Side-chain replacements in a minibinder against a putative pre-16S rRNA nuclease

The surface this binder covers joins a largely hydrophobic patch, formed by strands and a neighbouring helix, to a more polar stretch of threonine, serine and exposed backbone. It belongs to a putative pre-16S rRNA nuclease from Gammaproteobacteria, and the binder is a 68-residue miniprotein. All structures and binding effects here are computed predictions rather than measurements.

Target sequence: MKHEVYIAFDYGLKKTGVAIAQSITKTASPLLSLKMNNGEPDWEDIDSIFENFKPNCAIFGMPKKQINEANSLAKRINNFSSKIEKRYEISIRFINEHLTSKIAKDKLKEQRQEGILLRQIKKGQIDSMAATIILQEWMNREEE

Starting binder sequence: SVMAIFKIIFHIAREHGIEQGKEDIEKVLESGLVTKEEMKEAFKEEKRREKNPPTREIIEKLIKALDQ

In the starting model, the binder's first helix sets I8 against target V5, I20, Q22 and F53, while its second helix lies along target I24 and T25. Each round changes the best design so far, called the reference, and is judged against it.

Problem 1. What happens when D24N removes a negative charge from the binder's second helix?

Solution. The replacement is predicted to be deleterious. Binder D24 rests against target T25, whereas the asparagine variant cannot be placed reliably on the target. The two side chains are similar in size, so charge or hydrogen bonding may matter, but there are no trustworthy new contacts to confirm it.

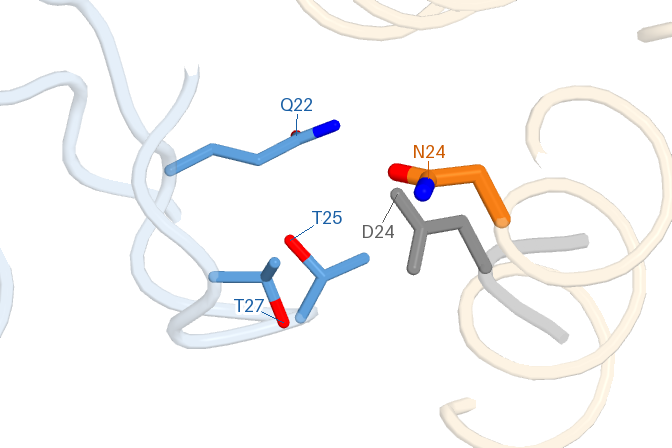
D24N beside target Q22, T25 and T27, with the old side chain gray, the new one orange and target residues blue. In every panel, a dashed line is a polar contact in that particular model; the description keeps to bonds found in a majority of the models.

Problem 2. How does the first helix respond to I12D, which trades a hydrocarbon side chain for a carboxylate?

Solution. Predicted affinity is much higher, and this variant becomes the reference. Binder I12 only leans on target S29, but D12 hydrogen-bonds to it, which suggests that the serine hydroxyl favors a polar partner. Binder E15 also gains contact with target S29 and P30, and binder H16 bonds to the backbone of target A28, although binder V28 leaves target I24.

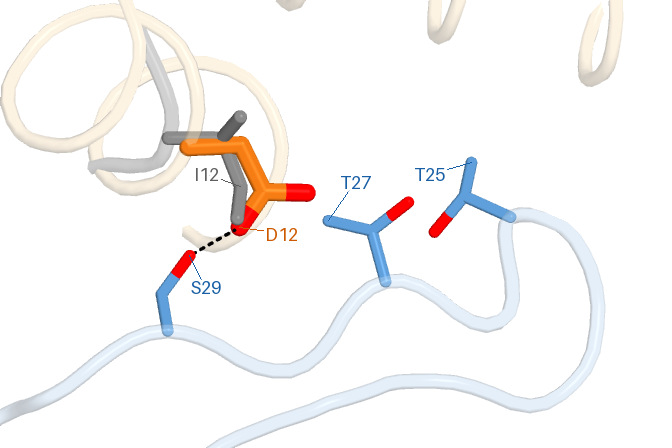
I12D with target T25, T27 and S29.

Problem 3. Can histidine stand in for glutamine in the second helix, as Q20H?

Solution. Predicted affinity is lower, so glutamine stays. Binder Q20 lies against target T27, and H20 keeps that contact while adding a hydrogen bond. The contacts do not explain the loss, a reminder that an extra hydrogen bond need not improve a design.

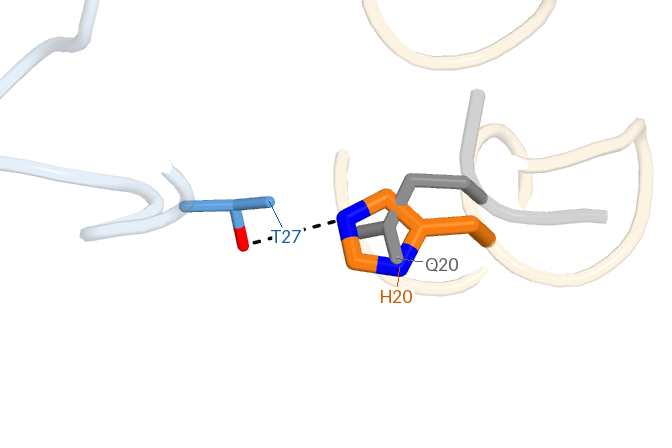
Q20H next to target T27.

Problem 4. What does I8R, which puts a long, charged side chain on the first helix, do?

Solution. It is predicted to be severely damaging. Binder I8 nestles among target V5, I20, Q22 and F53, and with arginine no dependable bound arrangement emerges. This mostly nonpolar site probably offers neither room for arginine nor compensation for burying its charge.

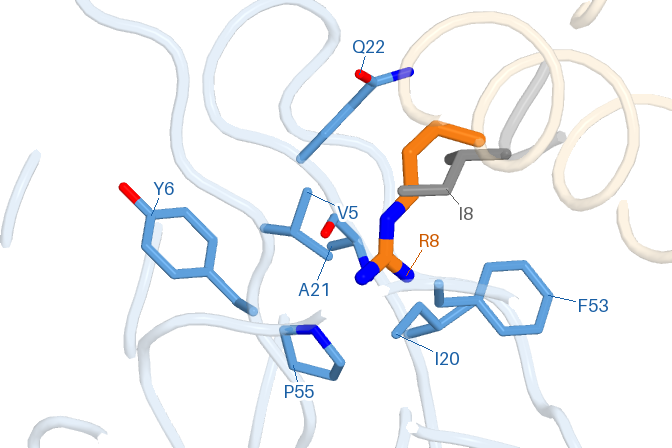
I8R laid onto the earlier design's pose, among target V5, I20, Q22 and F53.

Problem 5. Does it matter if H16I makes a polar position in the first helix aliphatic?

Solution. The replacement is predicted to be neutral and is not carried forward. Binder H16 hydrogen-bonds to target S29 and the backbone of target A28, while I16 simply touches S29. Binder E15 loses target S29, and binder V28 regains target I24. The new packing may offset the lost bonds, or those bonds may be worth little.

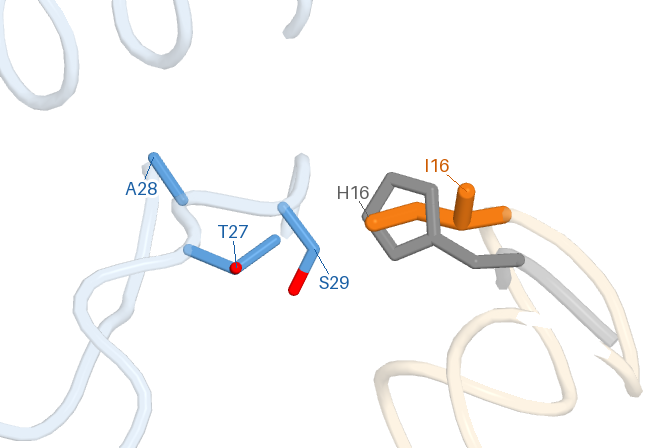
H16I alongside target T27, A28 and S29.

Problem 6. What follows from combining I8T in the first helix with Q20I in the second?

Solution. The pair is predicted to be strongly deleterious. In the reference, binder I8 fills the hydrophobic patch and binder Q20 meets target T27; the variant's placement is too uncertain to assign contacts. Threonine is smaller and more polar than isoleucine, and Q20I removes an amide. Either or both could be responsible.

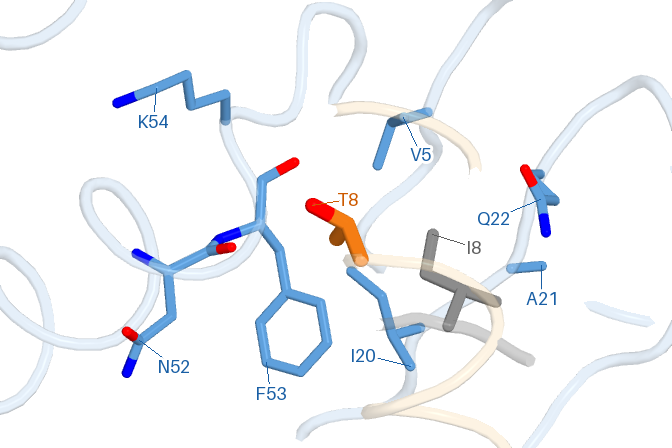
I8T laid onto the earlier design's pose, near target V5, I20, Q22 and F53.

Problem 7. In a binder loop, how does the polar replacement L33N fare?

Solution. It is predicted to be tolerated, with no gain, and the reference stands. Binder L33 only grazes target M1 and I24, while N33 settles against I24. Leucine seems to bury too little here to be missed.

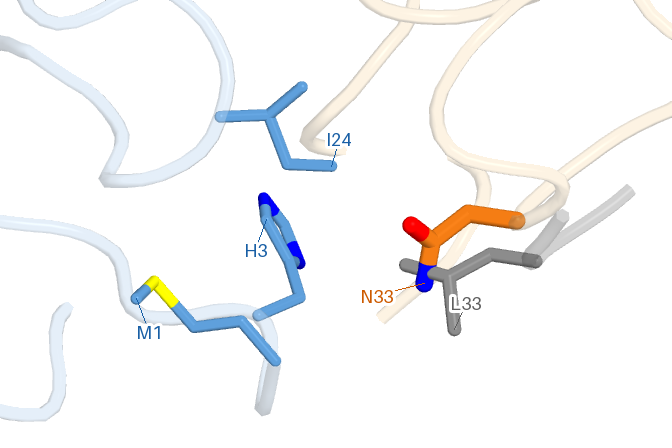
L33N with target M1, H3 and I24.

Problem 8. Q20N keeps the amide in the second helix but shortens the side chain by one carbon. What is the effect?

Solution. Predicted affinity drops. The contact that binder Q20 makes with target T27 becomes marginal with N20. Reach probably matters, although the histidine result shows that reaching the threonine is not sufficient.

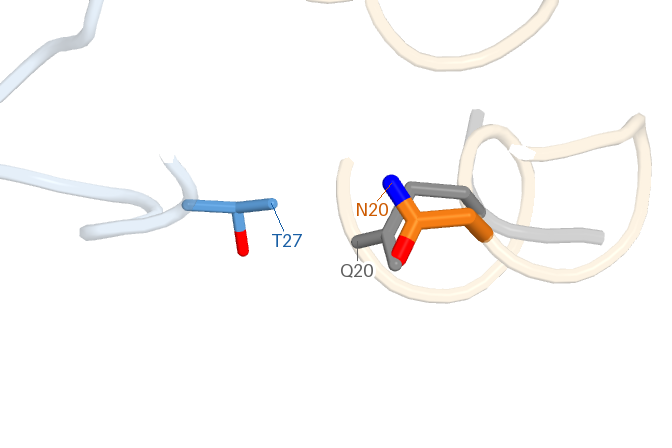
Q20N beside target T27.

Problem 9. What should we expect from K7L, which exchanges lysine for leucine on the first helix?

Solution. Predicted affinity is far lower. Binder K7 lies against target F53, and L7 touches both F53 and target N52, so the contacts do not account for the penalty. Lysine's charge or flexibility may contribute in a way that packing does not reveal.

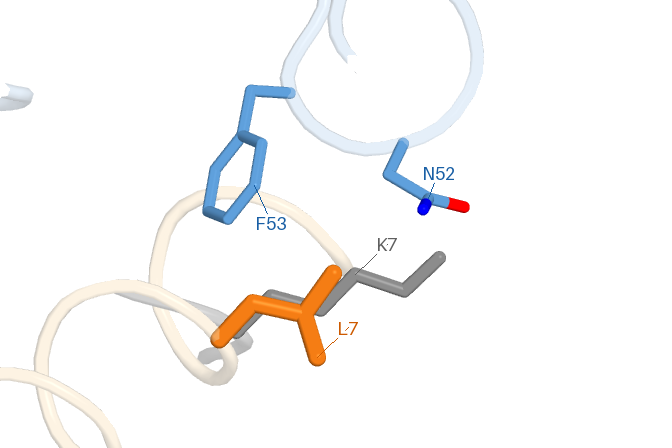
K7L with target N52 and F53.

Problem 10. Back in the loop, does the smaller side chain of L33S change anything?

Solution. This replacement is predicted to be neutral, and leucine is retained. Binder S33 just brushes target I24 and gives up leucine's faint contact with target M1, while binder V28 picks up target I24. Together with L33N, this points to a permissive position at the rim.

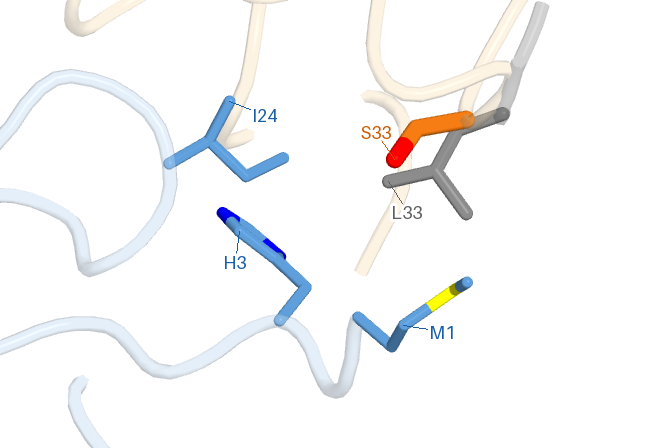
L33S near target M1, H3 and I24.

Problem 11. What if D12V puts a small, branched hydrocarbon on the first helix?

Solution. The change is predicted to be damaging. Binder V12 touches target T27 but cannot form aspartate's hydrogen bond to target S29. That serine also loses its bond to binder H16 and its contact with binder E15. A new bond from binder D24 to target T27, and contact between binder V28 and target I24, do not make up the difference. Both isoleucine and valine trail aspartate, supporting the idea that a hydrogen-bond acceptor suits this position.

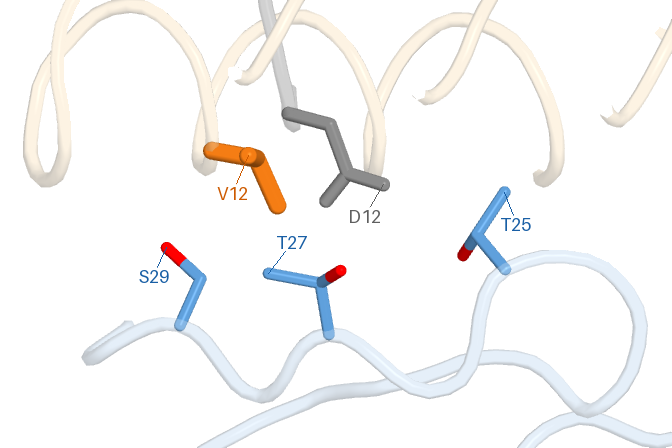
D12V beside target T25, T27 and S29.

Problem 12. How does H11S, from a ring to a short hydroxyl side chain, affect the first helix's binding?

Solution. It is predicted to be highly deleterious. Binder H11 hydrogen-bonds to the backbone of target P30 and rests on target L31, whereas S11 scarcely reaches target S29. Binder H16 also loses its bond to that serine. Binder I8 and L33 gain contacts with target A21 and H3, respectively, but serine is probably too small to cover the surface that histidine vacates.

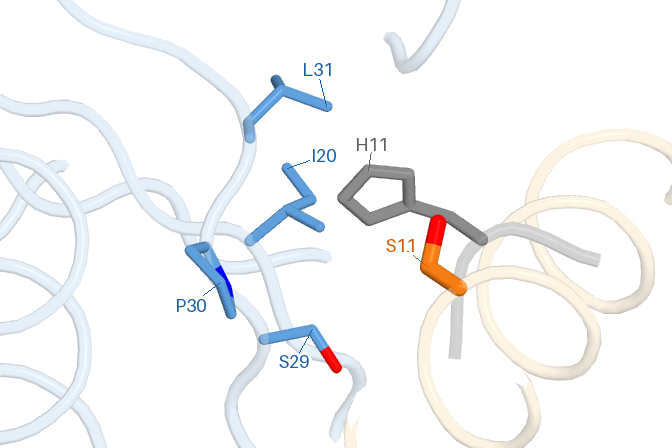
H11S with target I20, S29, P30 and L31.

Problem 13. What comes of adding bulk early in the first helix with A4I?

Solution. The replacement is predicted to be beneficial and joins I12D in the reference. Binder A4 touches target F53, and I4 extends to target K54 as well, though binder I8 loses contact with target I20. A larger aliphatic group plausibly shields more of the aromatic ring and its surroundings from water.

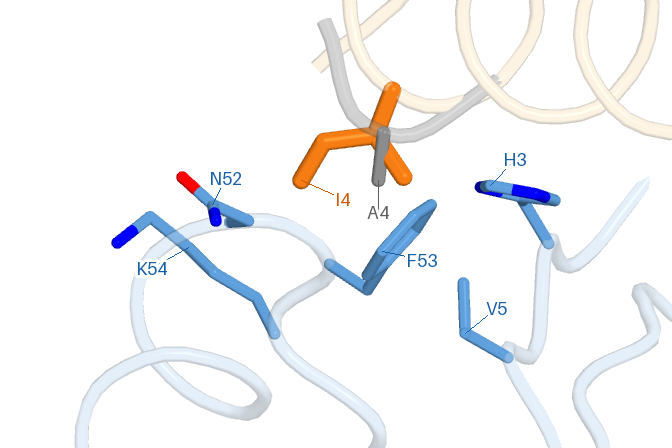
A4I among target H3, V5, F53 and K54.

Problem 14. Does trimming that side chain by one carbon, as I4V, make a difference?

Solution. Predicted affinity is about the same, and isoleucine remains. Binder V4 keeps the contact with target F53 but no longer reaches target K54. The advantage over alanine therefore seems to come from branched hydrophobic bulk near the phenylalanine, with the lysine contact adding little.

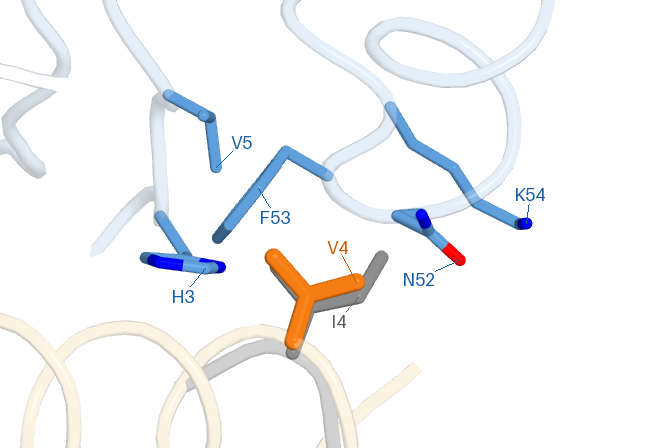
I4V among target H3, V5, F53 and K54.

Problem 15. Methionine is about as long as glutamine but has no amide. How does Q20M fare in the second helix?

Solution. Predicted affinity falls sharply. In the current reference, binder Q20 both touches and hydrogen-bonds to target T27, while M20 makes no lasting contact with the target. Taken with histidine and asparagine, this suggests that the position needs glutamine's particular combination of length, flexibility and polarity.

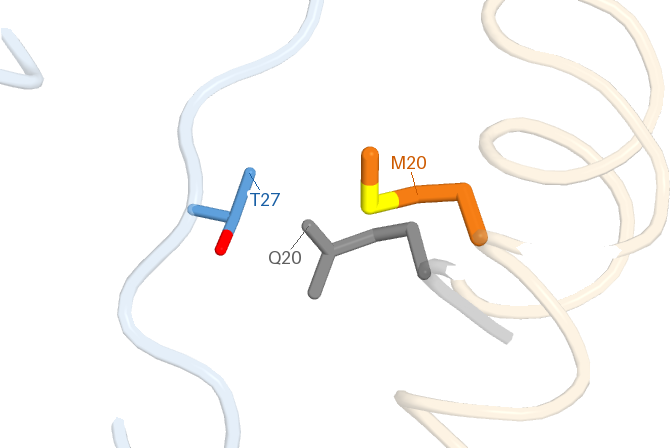
Q20M next to target T27.

Problem 16. What happens when F6V and H11I replace two rings on the first helix with branched aliphatic groups?

Solution. Together they are predicted to be advantageous, and both enter the reference. Binder position 6 has no persistent target contact before or after. Binder I11 gives up histidine's interactions with target P30 and L31 and instead meets target I20 and F53. Binder I8 gains target I20 and A21, and binder H16 gains target T27. Isoleucine may extend the hydrophobic cluster as serine could not, but neither replacement is tested alone, so the credit belongs to the pair.

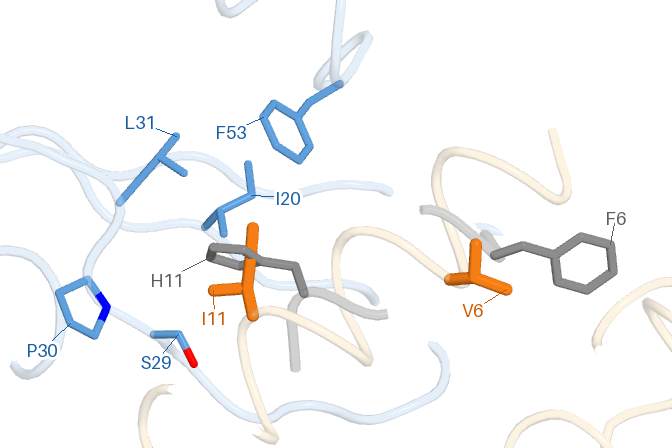
H11I and F6V, with target I20, P30, L31 and F53.

Problem 17. How does the design respond to K7S and I9H together, both on the first helix?

Solution. The combination is predicted to be deleterious and is set aside. Binder K7 now only skims target N52 and F53, and S7 skims F53 alone. Binder position 9 makes slight contact with target Q22 either way. Farther off, binder Q20 loses its packing against target T27 and binder K27 its bond to the backbone of target T25, while binder L33 gains target M1. A small shift of the binder is possible, but the effect cannot be assigned to either replacement.

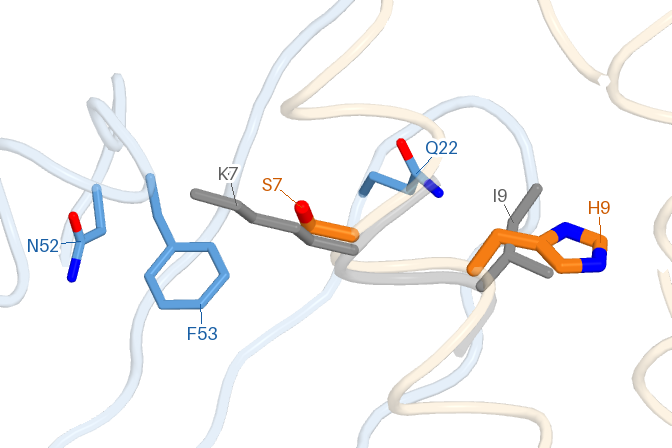
K7S and I9H, with target Q22, N52 and F53.

The best design overall is the reference from round 16, carrying A4I, F6V, H11I and I12D. Its predicted affinity is much higher than that of the start, and its interface is modelled with confidence.

Final binder sequence: SVMIIVKIIFIDAREHGIEQGKEDIEKVLESGLVTKEEMKEAFKEEKRREKNPPTREIIEKLIKALDQ

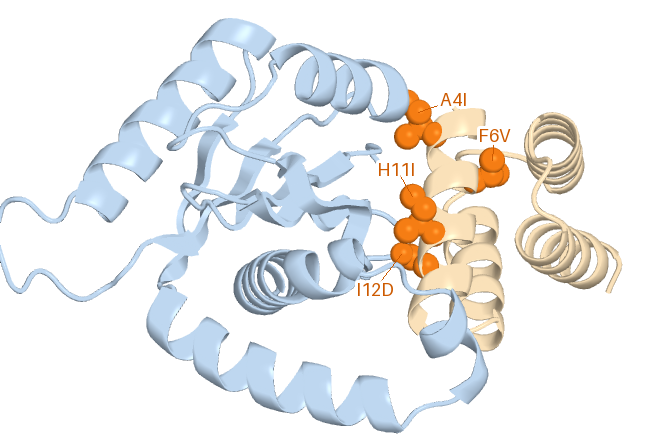
The whole final complex, with the target pale blue, the binder pale orange and side chains that differ from the start as orange spheres.

What, then, does this target want from a binder? The predictions favor an aliphatic face on the first helix over target V5, I20 and F53. Binder I8 is its centre, flanked by isoleucine or valine at position 4 and a substantial side chain at position 11, where isoleucine does best in company with V6.

Beside that patch, they favor polar partners of suitable length: aspartate at binder position 12 for target S29, and glutamine at position 20 for target T27. They also favor keeping binder D24, next to target T25, and binder K7, though the reasons are unclear. Binder I5, K27 and V28 contact target Q22, T25 and I24, respectively, but are untested, while positions 16 and 33 accept the alternatives tried.

The predictions argue against arginine at binder position 8, serine at 11, branched hydrocarbons at 12, leucine at 7, asparagine at 24, and a shorter, more rigid or nonpolar substitute for glutamine at 20. Hydrophobic bulk is expected to help where it meets the target's hydrophobic patch, and to cost affinity where it displaces binder D12 or Q20.